Designing a minibinder against beta-hydroxyacyl-ACP dehydratase

The starting design is a 90-residue minibinder that lays two helices across its target, a beta-hydroxyacyl-ACP dehydratase from Actinomycetes. All structures and outcomes here are computed predictions, not experimental measurements.

Target sequence: MRLEHAELRALLPHRYPMLLLDRVEAVEPGVSLEAVKTVTGCEPCYRGIAEGEPADRYAYPASLLIESFGQGAAVLWLLSRRPGTAGLPMFTAARECVLLRPAYPGDVIRHRVRLDQVVDGAAFASGSSWIGDDKVAEFGSMMAVVRPVDAIARAS

Starting design: MENIVEELKKSMEYLMEIIIEFIPDMGGKGLEFISLEVDALFDIYISMLKDFSGDDDEELEEVYEEFEEQREELHEHLDEKIEKNKKKKK

Modelled complex:
């Protein structure tokens, strides 16, 4: 199963500049997901960088990478939940995470996400992020609290 | 360790710039969702630093204080905009 960007907008409440997934390539509900974030030279985080700055100034911020992965995990949860279950997982804790190298403009980041456990009011996910065959991050365990978002999401 | 701390500090600065700059372009009532998302993201950063260094690293106390100041500043911007939107609504 694939989700194009329009379907992601229907599923997630996030909007520009904080919707950090382009599409979902594959989903096995209850198990795993692969999501894509393309890093461009037009990212909001690159606004206002002075001329002459070295190449490493254009590293994609770790915070946005982590959030992008978390949005992939949220999509997986939303597609794996029982019909009629409300809420959105908001990740508030992380353990055994490793940032191996940054992404740069032109890179296509692929998040490989696993849904490890779902309990009442909480979810646990893990996985890794890749550029081609190079692992750029590893997420050992991320815990989410499931929150009601219907009223907030309708305000967009 | 020091590189990871510096990376997370820099990343949070970028996040603040992005959110603050684009608050006017966000869906007006969606700002409350962003407020919750900001808290979750700061919690993730603190969780990662504690996992990396342990809970009792005294050097990281200054980093935690800086993050809390940044969180408060960001919320002041978000709350001001949310309040303006509520008054305009009725």
């Amino acid at each position: 199963m694939r989700l194009e960007h329009a379907e992601l907008r229907a599923l997630l409440p996030h909007r520009y500049p904080m919707l950090l997934l382009d599409r979902v390539e594959a989903v096995e509900p209850g198990v795993s997901l692969e999501a894509v974030k393309t890093v461009t030279g037009c990212e909001p985080c690159y606004r206002g960088i002075a001329e002459g700055e070295p190449a490493d100034r254009y590293a994609y911020p770790a915070s946005l990478l982590i959030e992008s992965f978390g949005q992939g995990a949220a999509v997986l949860w939303l597609l794996s939940r029982r019909p009629g279950t409300a809420g959105l997982p908001m990740f508030t804790a992380a353990r055994e995470c490793v940032l191996l190298r940054p992404a740069y403009p032109g890179d296509v980041i692929r998040h490989r996400v696993r849904l490890d456990q779902v309990v009442d009011g909480a979810a646990f996910a893990s996985g890794s992020s890749w550029i081609g065959d190079d692992k750029v991050a590893e997420f050992g365990s991320m815990m989410a609290v499931v929150r009601p978002v219907d009223a907030i999401a309708r305000a967009s | 360790m020091e590189n990871i701390v510096e990376e997370l500090k820099k990343s949070m600065e970028y996040l603040m710039e992005i959110i603050i700059e684009f608050i006017p372009d966000m869906g007006g009532k969606g700002l409350e969702f962003i407020s919750l998302e900001v808290d979750a993201l700061f919690d993730i950063y603190i969780s990662m630093l504690k996992d990396f260094s342990g809970d009792d690293d005294e050097e990281l106390e200054e980093v935690y204080e800086e993050f809390e100041e940044q969180r408060e500043e960001l919320h002041e911007h978000l709350d001001e905009k949310i309040e303006k939107n509520k008054k305009k609504k009725k």

The binder's first helix runs from the target's Ala62 and Ser63 toward its Pro17, Pro44 and Arg47. The second follows the target strand from Leu88 to Arg95, passing Ile66 and Glu67. This design serves as the current lead until a variant improves on it.

Round 1 makes the substitution S47W. The binder's Ser47 rests against the target's Ala93 and hydrogen-bonds to the backbone of Ala94. Under S47W, predicted binding is worse, and serine stays. The variant cannot be placed reliably on the target, so its contacts are unknown, but tryptophan is probably too bulky to sit so near the strand.

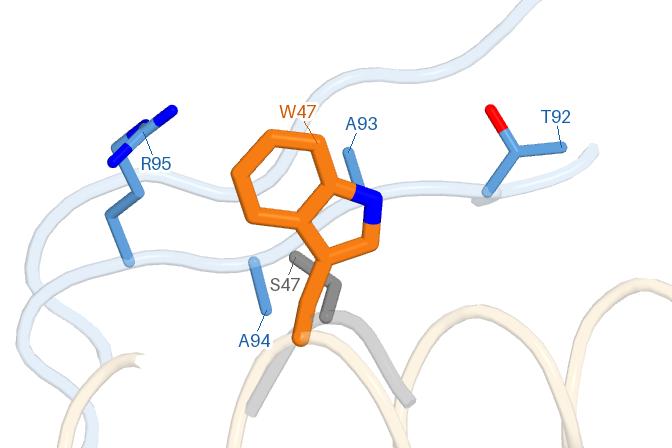
S47W beside target Thr92, Ala93, Ala94 and Arg95, with the old side chain gray, the new one orange and target residues blue. In every panel, a dashed line is a polar contact in that particular model; the description keeps to bonds found in a majority of the models.

Round 2 pairs E7Q with D51L. The binder's Glu7 touches target Ala62, while its Asp51 meets target Arg95 and hydrogen-bonds to the Glu96 backbone. According to the prediction, the variant binds about as well as the current lead, which stands. Gln7 finds no lasting partner, and Leu51 lies against target Arg95 and Cys97. Added nonpolar contact may offset the lost hydrogen bond.

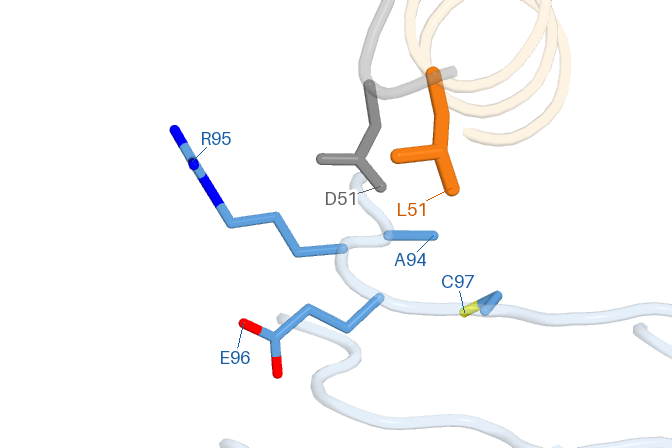
D51L beside target Ala94, Arg95, Glu96 and Cys97.

Round 3 tries M48I in the second helix, where Met48 leans on the target's Ile66. Following M48I, the complex shows improved predicted binding, and the variant becomes the current lead. Ile48 reaches target Ala94 and Cys97 as well as Ile66, and binder Ile44 gains a backbone hydrogen bond with target Thr92. The branched, less flexible isoleucine likely fits this hydrophobic patch more snugly.

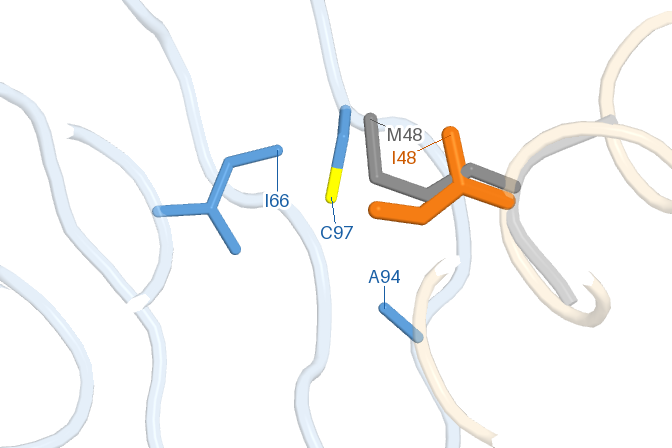
M48I among target Ile66, Ala94 and Cys97.

Round 4 combines E7I, E37R and I48M. The binder's Glu7 grazes target Ala62 and Leu99, its Glu37 sits near the similarly charged target Glu67, and its Ile48 occupies the patch just described. Predicted affinity goes down sharply, and the variant is dropped. Ile7 remains peripheral, Arg37 forms a salt bridge with Glu67, and Met48 loses target Ala94. Undoing the previous gain probably contributes, though the three effects cannot be separated.

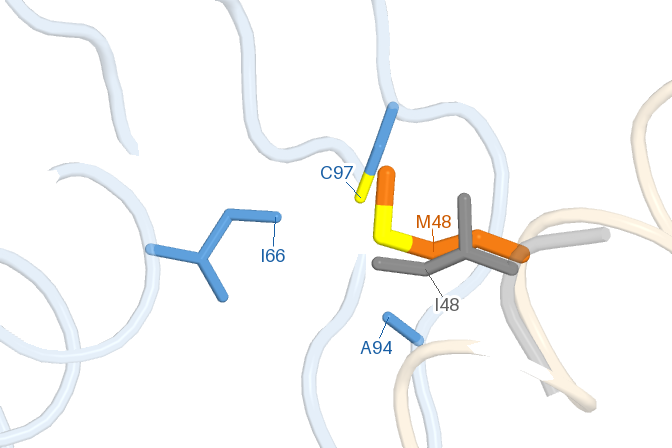
I48M among target Ile66, Ala94 and Cys97.

Round 5 brings Y14P and I44V. The binder's Tyr14 touches target Pro61 and hydrogen-bonds to Arg57, while its Ile44 spans target Phe91 through Ala94. These substitutions greatly enhance predicted affinity, and both are carried forward. Pro14 nestles against target Cys45 and Pro61, and Val44 keeps target Phe91 and Thr92 but loses the backbone hydrogen bond. Smaller side chains may let the helices settle better, as new contacts from binder Ile4 to target Cys97 and binder Ile18 to target Leu64 suggest. Neither substitution can take sole credit.

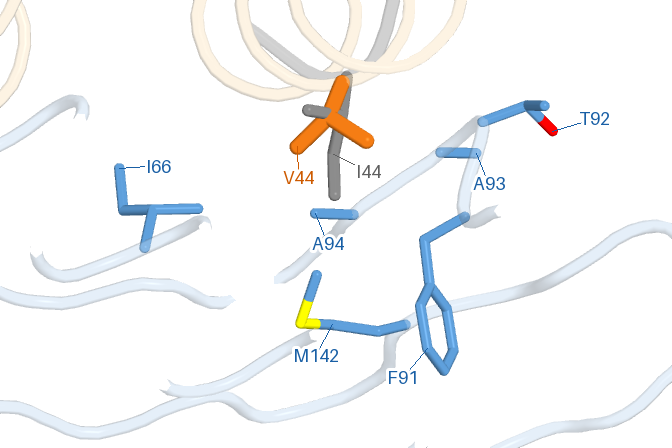
I44V near target Ile66, Phe91 through Ala94, and Met142.

Round 6 tests L8V and I18N in the first helix. Leu8 touches target Ile66, and Ile18 sits among target Pro17, Met18, Pro44, Cys45 and Leu64. With these substitutions, the binder is predicted to hold the target less firmly, so neither is kept. Both new side chains only skim the surface, which suggests that hydrophobic packing is given up with too little in return.

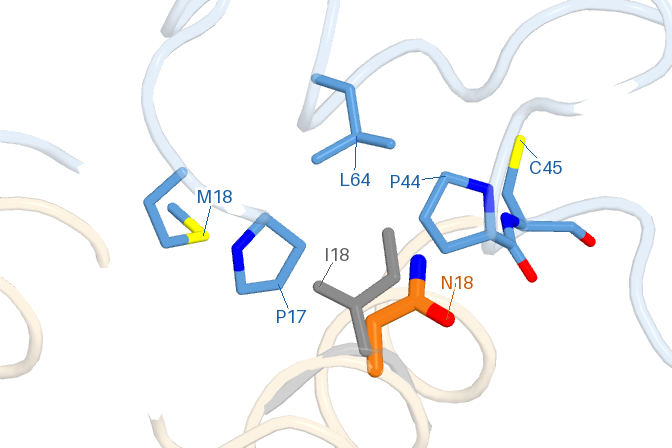
I18N among target Pro17, Met18, Pro44, Cys45 and Leu64.

Round 7 introduces I18R, F33Y and E37A. The binder's Ile18 occupies that same site, its Phe33 contacts target Pro13, His14, Leu88 and Met90, and its Glu37 touches target Met18. Under these substitutions, computed binding is far worse, and the current lead remains. Tyr33 adds a hydrogen bond to His14, but Arg18 retains only target Pro44 and Ala37 scarcely reaches Met90. Lost packing around position 18 is a plausible cause.

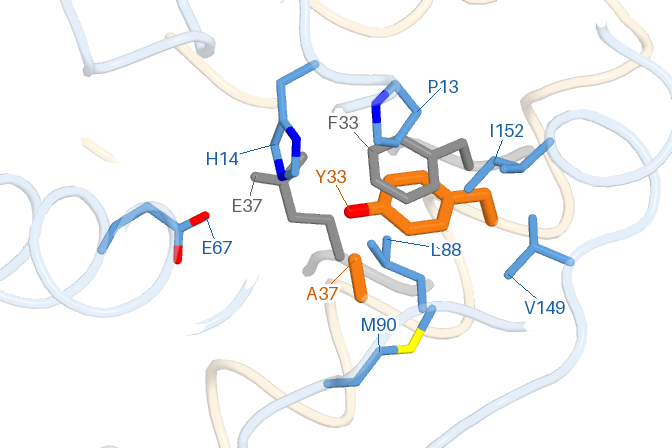
F33Y and E37A near target Pro13, His14, Glu67, Leu88 and Met90.

Round 8 makes E7Q alone. The binder's Glu7 now rests on target Leu99. The variant is predicted to bind much like the current lead and is not adopted. Gln7 keeps that contact and adds a hydrogen bond to the Leu99 backbone. Such a bond may earn little because it replaces bonds to water.

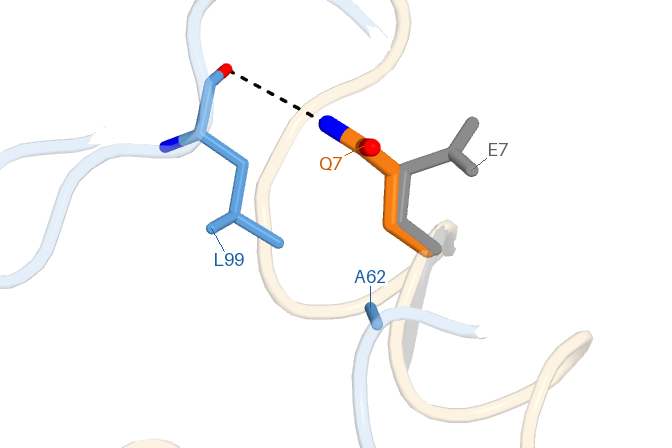
E7Q beside target Ala62 and Leu99.

Round 9 combines L8D, L15I and E37P. The binder's Leu8 contacts target Ile66, its Leu15 target Met18 and Ser63, and its Glu37 target Met18. Following these substitutions, the modelled complex shows severely impaired binding, and all are discarded. No dependable arrangement emerges from which to read contacts. A charge facing Ile66 and a proline in the middle of the second helix are both reasonable suspects.

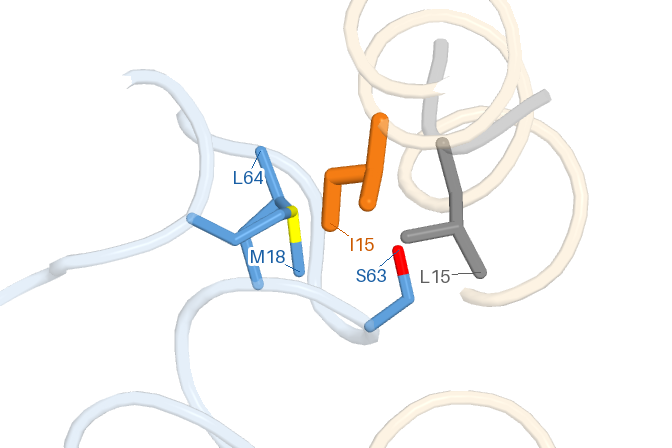
L15I near target Met18, Ser63 and Leu64, with the variant superimposed on the earlier design's pose.

Round 10 tries E7L, again replacing the glutamate beside target Leu99. Predicted affinity stays about the same, so Glu7 remains. Leu7 touches Leu99 too. Since acidic, neutral polar and hydrophobic side chains fare alike here, this position seems to contribute little.

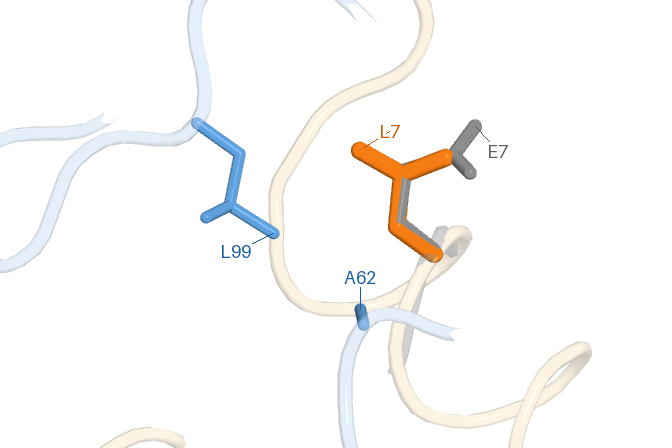
E7L beside target Ala62 and Leu99.

Round 11 applies E2W, I48F and D51M. The binder's Glu2, in a loop, shares a backbone hydrogen bond with target Leu99. Its Ile48 meets target Ile66, Ala94 and Cys97, and its Asp51 makes a salt bridge to target Arg95 and a hydrogen bond to the Glu96 backbone. The substitutions greatly reduce predicted affinity and are set aside. Trp2 reaches target Arg101 and Pro102, and Phe48 reaches target Phe139, but the polar links just named disappear. Their loss, perhaps with crowding by the rings, seems to outweigh the added contact.

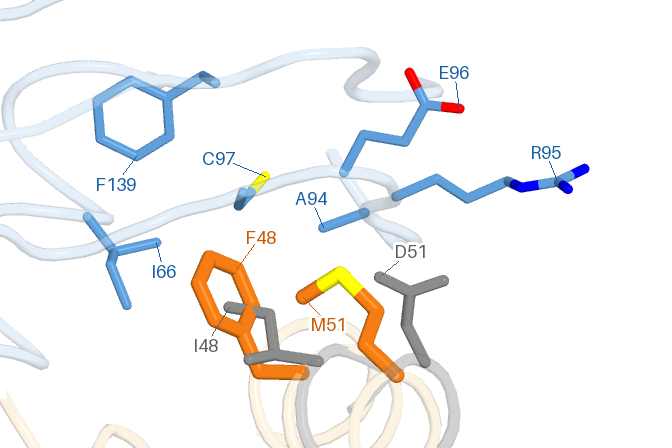
I48F and D51M near target Ile66, Ala94 through Cys97, and Phe139.

Round 12 makes E2Q, L15A and K29R. The binder's Glu2 adjoins target Leu99, its Leu15 lies on target Met18 and Ser63, and its Lys29 brushes the target around Ala153. With these substitutions, the binder is expected to hold less firmly, and the current lead stands. Gln2 preserves the backbone bond and Arg29 gains a hydrogen bond to the Ala153 backbone, but Ala15 hardly reaches the target. Binder Pro14, Ile18 and Phe22 also shed contacts, so the small alanine may loosen the first helix's fit.

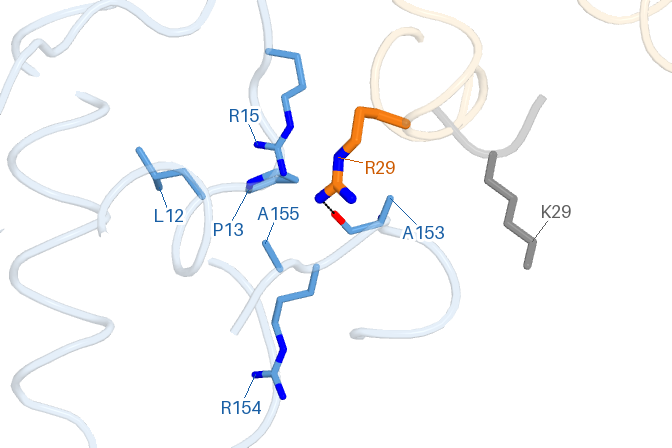
K29R near target Pro13, Arg15, Ala153 and Arg154, with the old binder superimposed on the new pose.

Round 13 tests L8F, I48E and D51N. The binder's Leu8 and Ile48 both touch target Ile66, and its Asp51 pairs with target Arg95. Under these substitutions, predicted binding is far worse, and none is retained. The variant's placement is too uncertain to interpret. Glutamate in a hydrophobic patch is likely costly, however, and neutral asparagine cannot make a salt bridge.

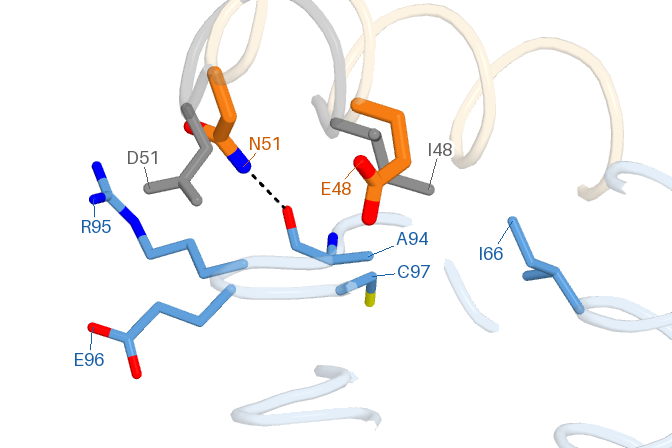
D51N and I48E near target Ile66 and Ala94 through Cys97.

Round 14 combines I18N, D25L and E37K. The binder's Ile18 sits in the site around target Pro17 and Pro44, its Asp25 has no consistent partner, and its Glu37 lies near target Glu67. According to the prediction, this variant binds better than the current lead, which it replaces. Asn18 hydrogen-bonds to target Arg47 and the Pro17 backbone, Leu25 meets target Tyr16, and Lys37 forms a salt bridge with Glu67. Binder Glu17 also gains a salt bridge to Arg47. Turning repulsion into attraction may help, yet Arg37 makes the same bridge in round 4, and Asn18 appears in round 6, both in variants that fare worse. The benefit probably depends on the combination.

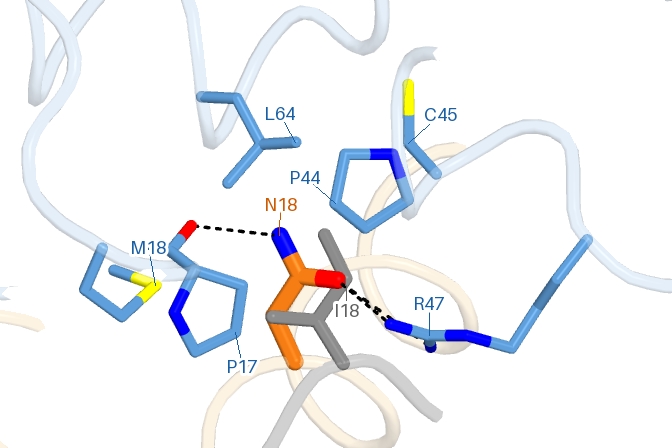
I18N among target Pro17, Met18, Pro44, Cys45, Arg47 and Leu64.

Round 15 makes E17A in the first helix, where Glu17 pairs with target Arg47. Following E17A, the complex shows greatly impaired predicted binding, so glutamate stays. Ala17 has no stable contact, and the binder sits differently on the target. Because this substitution comes alone, it suggests that the salt bridge helps fix the binder's orientation.

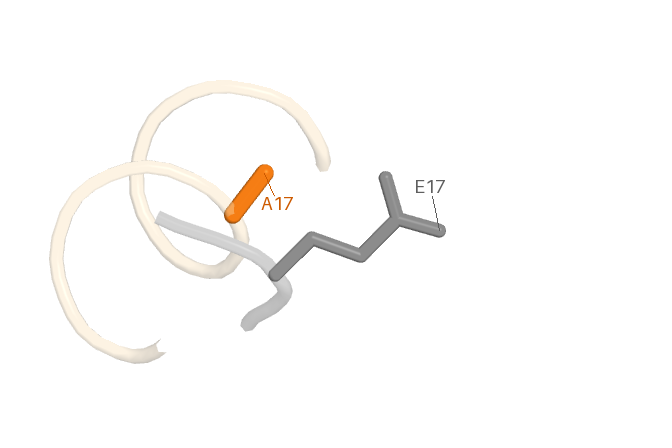
E17A, with the old binder superimposed on the new pose and no target residue near enough to draw.

Round 16 brings F22Y, D43E and V44L. The binder's Phe22 contacts target Arg15, Pro17 and Met18, its Asp43 target Thr92, and its Val44 target Phe91 and Thr92. Predicted affinity stays about the same, and the current lead is kept. Tyr22 adds a hydrogen bond to the Arg15 backbone, and Glu43 still touches Thr92. Leu44 extends to target Ala93, Ala94 and Met142 and restores the backbone bond with Thr92. The contacts do not explain why these additions bring no gain.

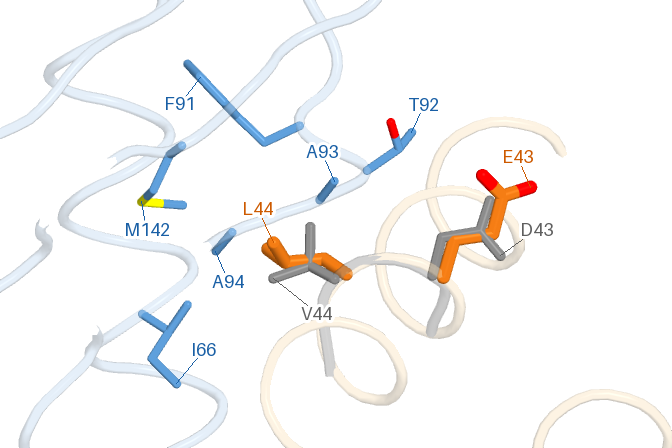
V44L and D43E near target Ile66, Phe91 through Ala94, and Met142.

The best design overall comes from round 14. It carries Y14P, I18N, D25L, E37K, I44V and M48I, has a confidently modelled interface, and is predicted to bind far better than the start.

Final design: MENIVEELKKSMEPLMENIIEFIPLMGGKGLEFISLKVDALFDVYISILKDFSGDDDEELEEVYEEFEEQREELHEHLDEKIEKNKKKKK

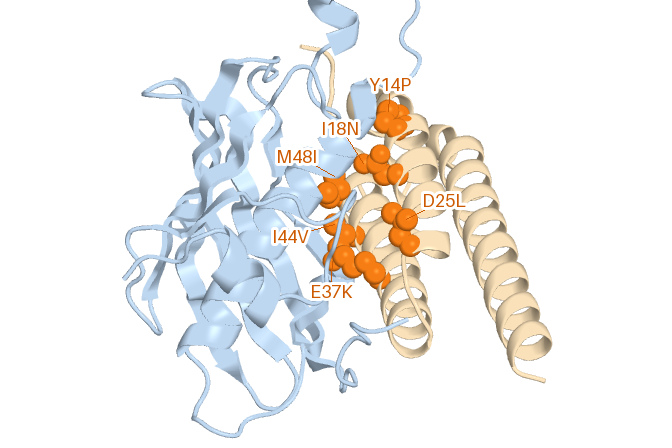
The whole final complex, with the target pale blue, the binder pale orange and side chains that differ from the start shown as orange spheres.

Against this target, the predictions favor compact hydrophobic packing supported by well-placed charges. On the binder's second helix, the clearest preference is isoleucine at 48, facing target Ile66, Ala94 and Cys97. Around it, the favored design has a small serine at 47, valine at 44 (leucine appears tolerated) and phenylalanine at 33, with Asp51 answering target Arg95 and Lys37 answering target Glu67.

On the first helix, the predictions strongly favor keeping Glu17 opposite target Arg47. They also support leucines at 8 and 15, proline at 14, and asparagine at 18 when accompanied by Leu25 and Lys37, although that evidence comes from combined substitutions. Position 7 accepts varied chemistry.

The predictions disfavor tryptophan at binder position 47 and alanine at 17. Less certainly, they argue against acidic or aromatic side chains at 8 and 48, a very small one at 15, arginine at 18 and proline at 37. Extra contacts alone are a poor guide to predicted binding, so weigh what each substitution adds against the packing and charge pairs it removes.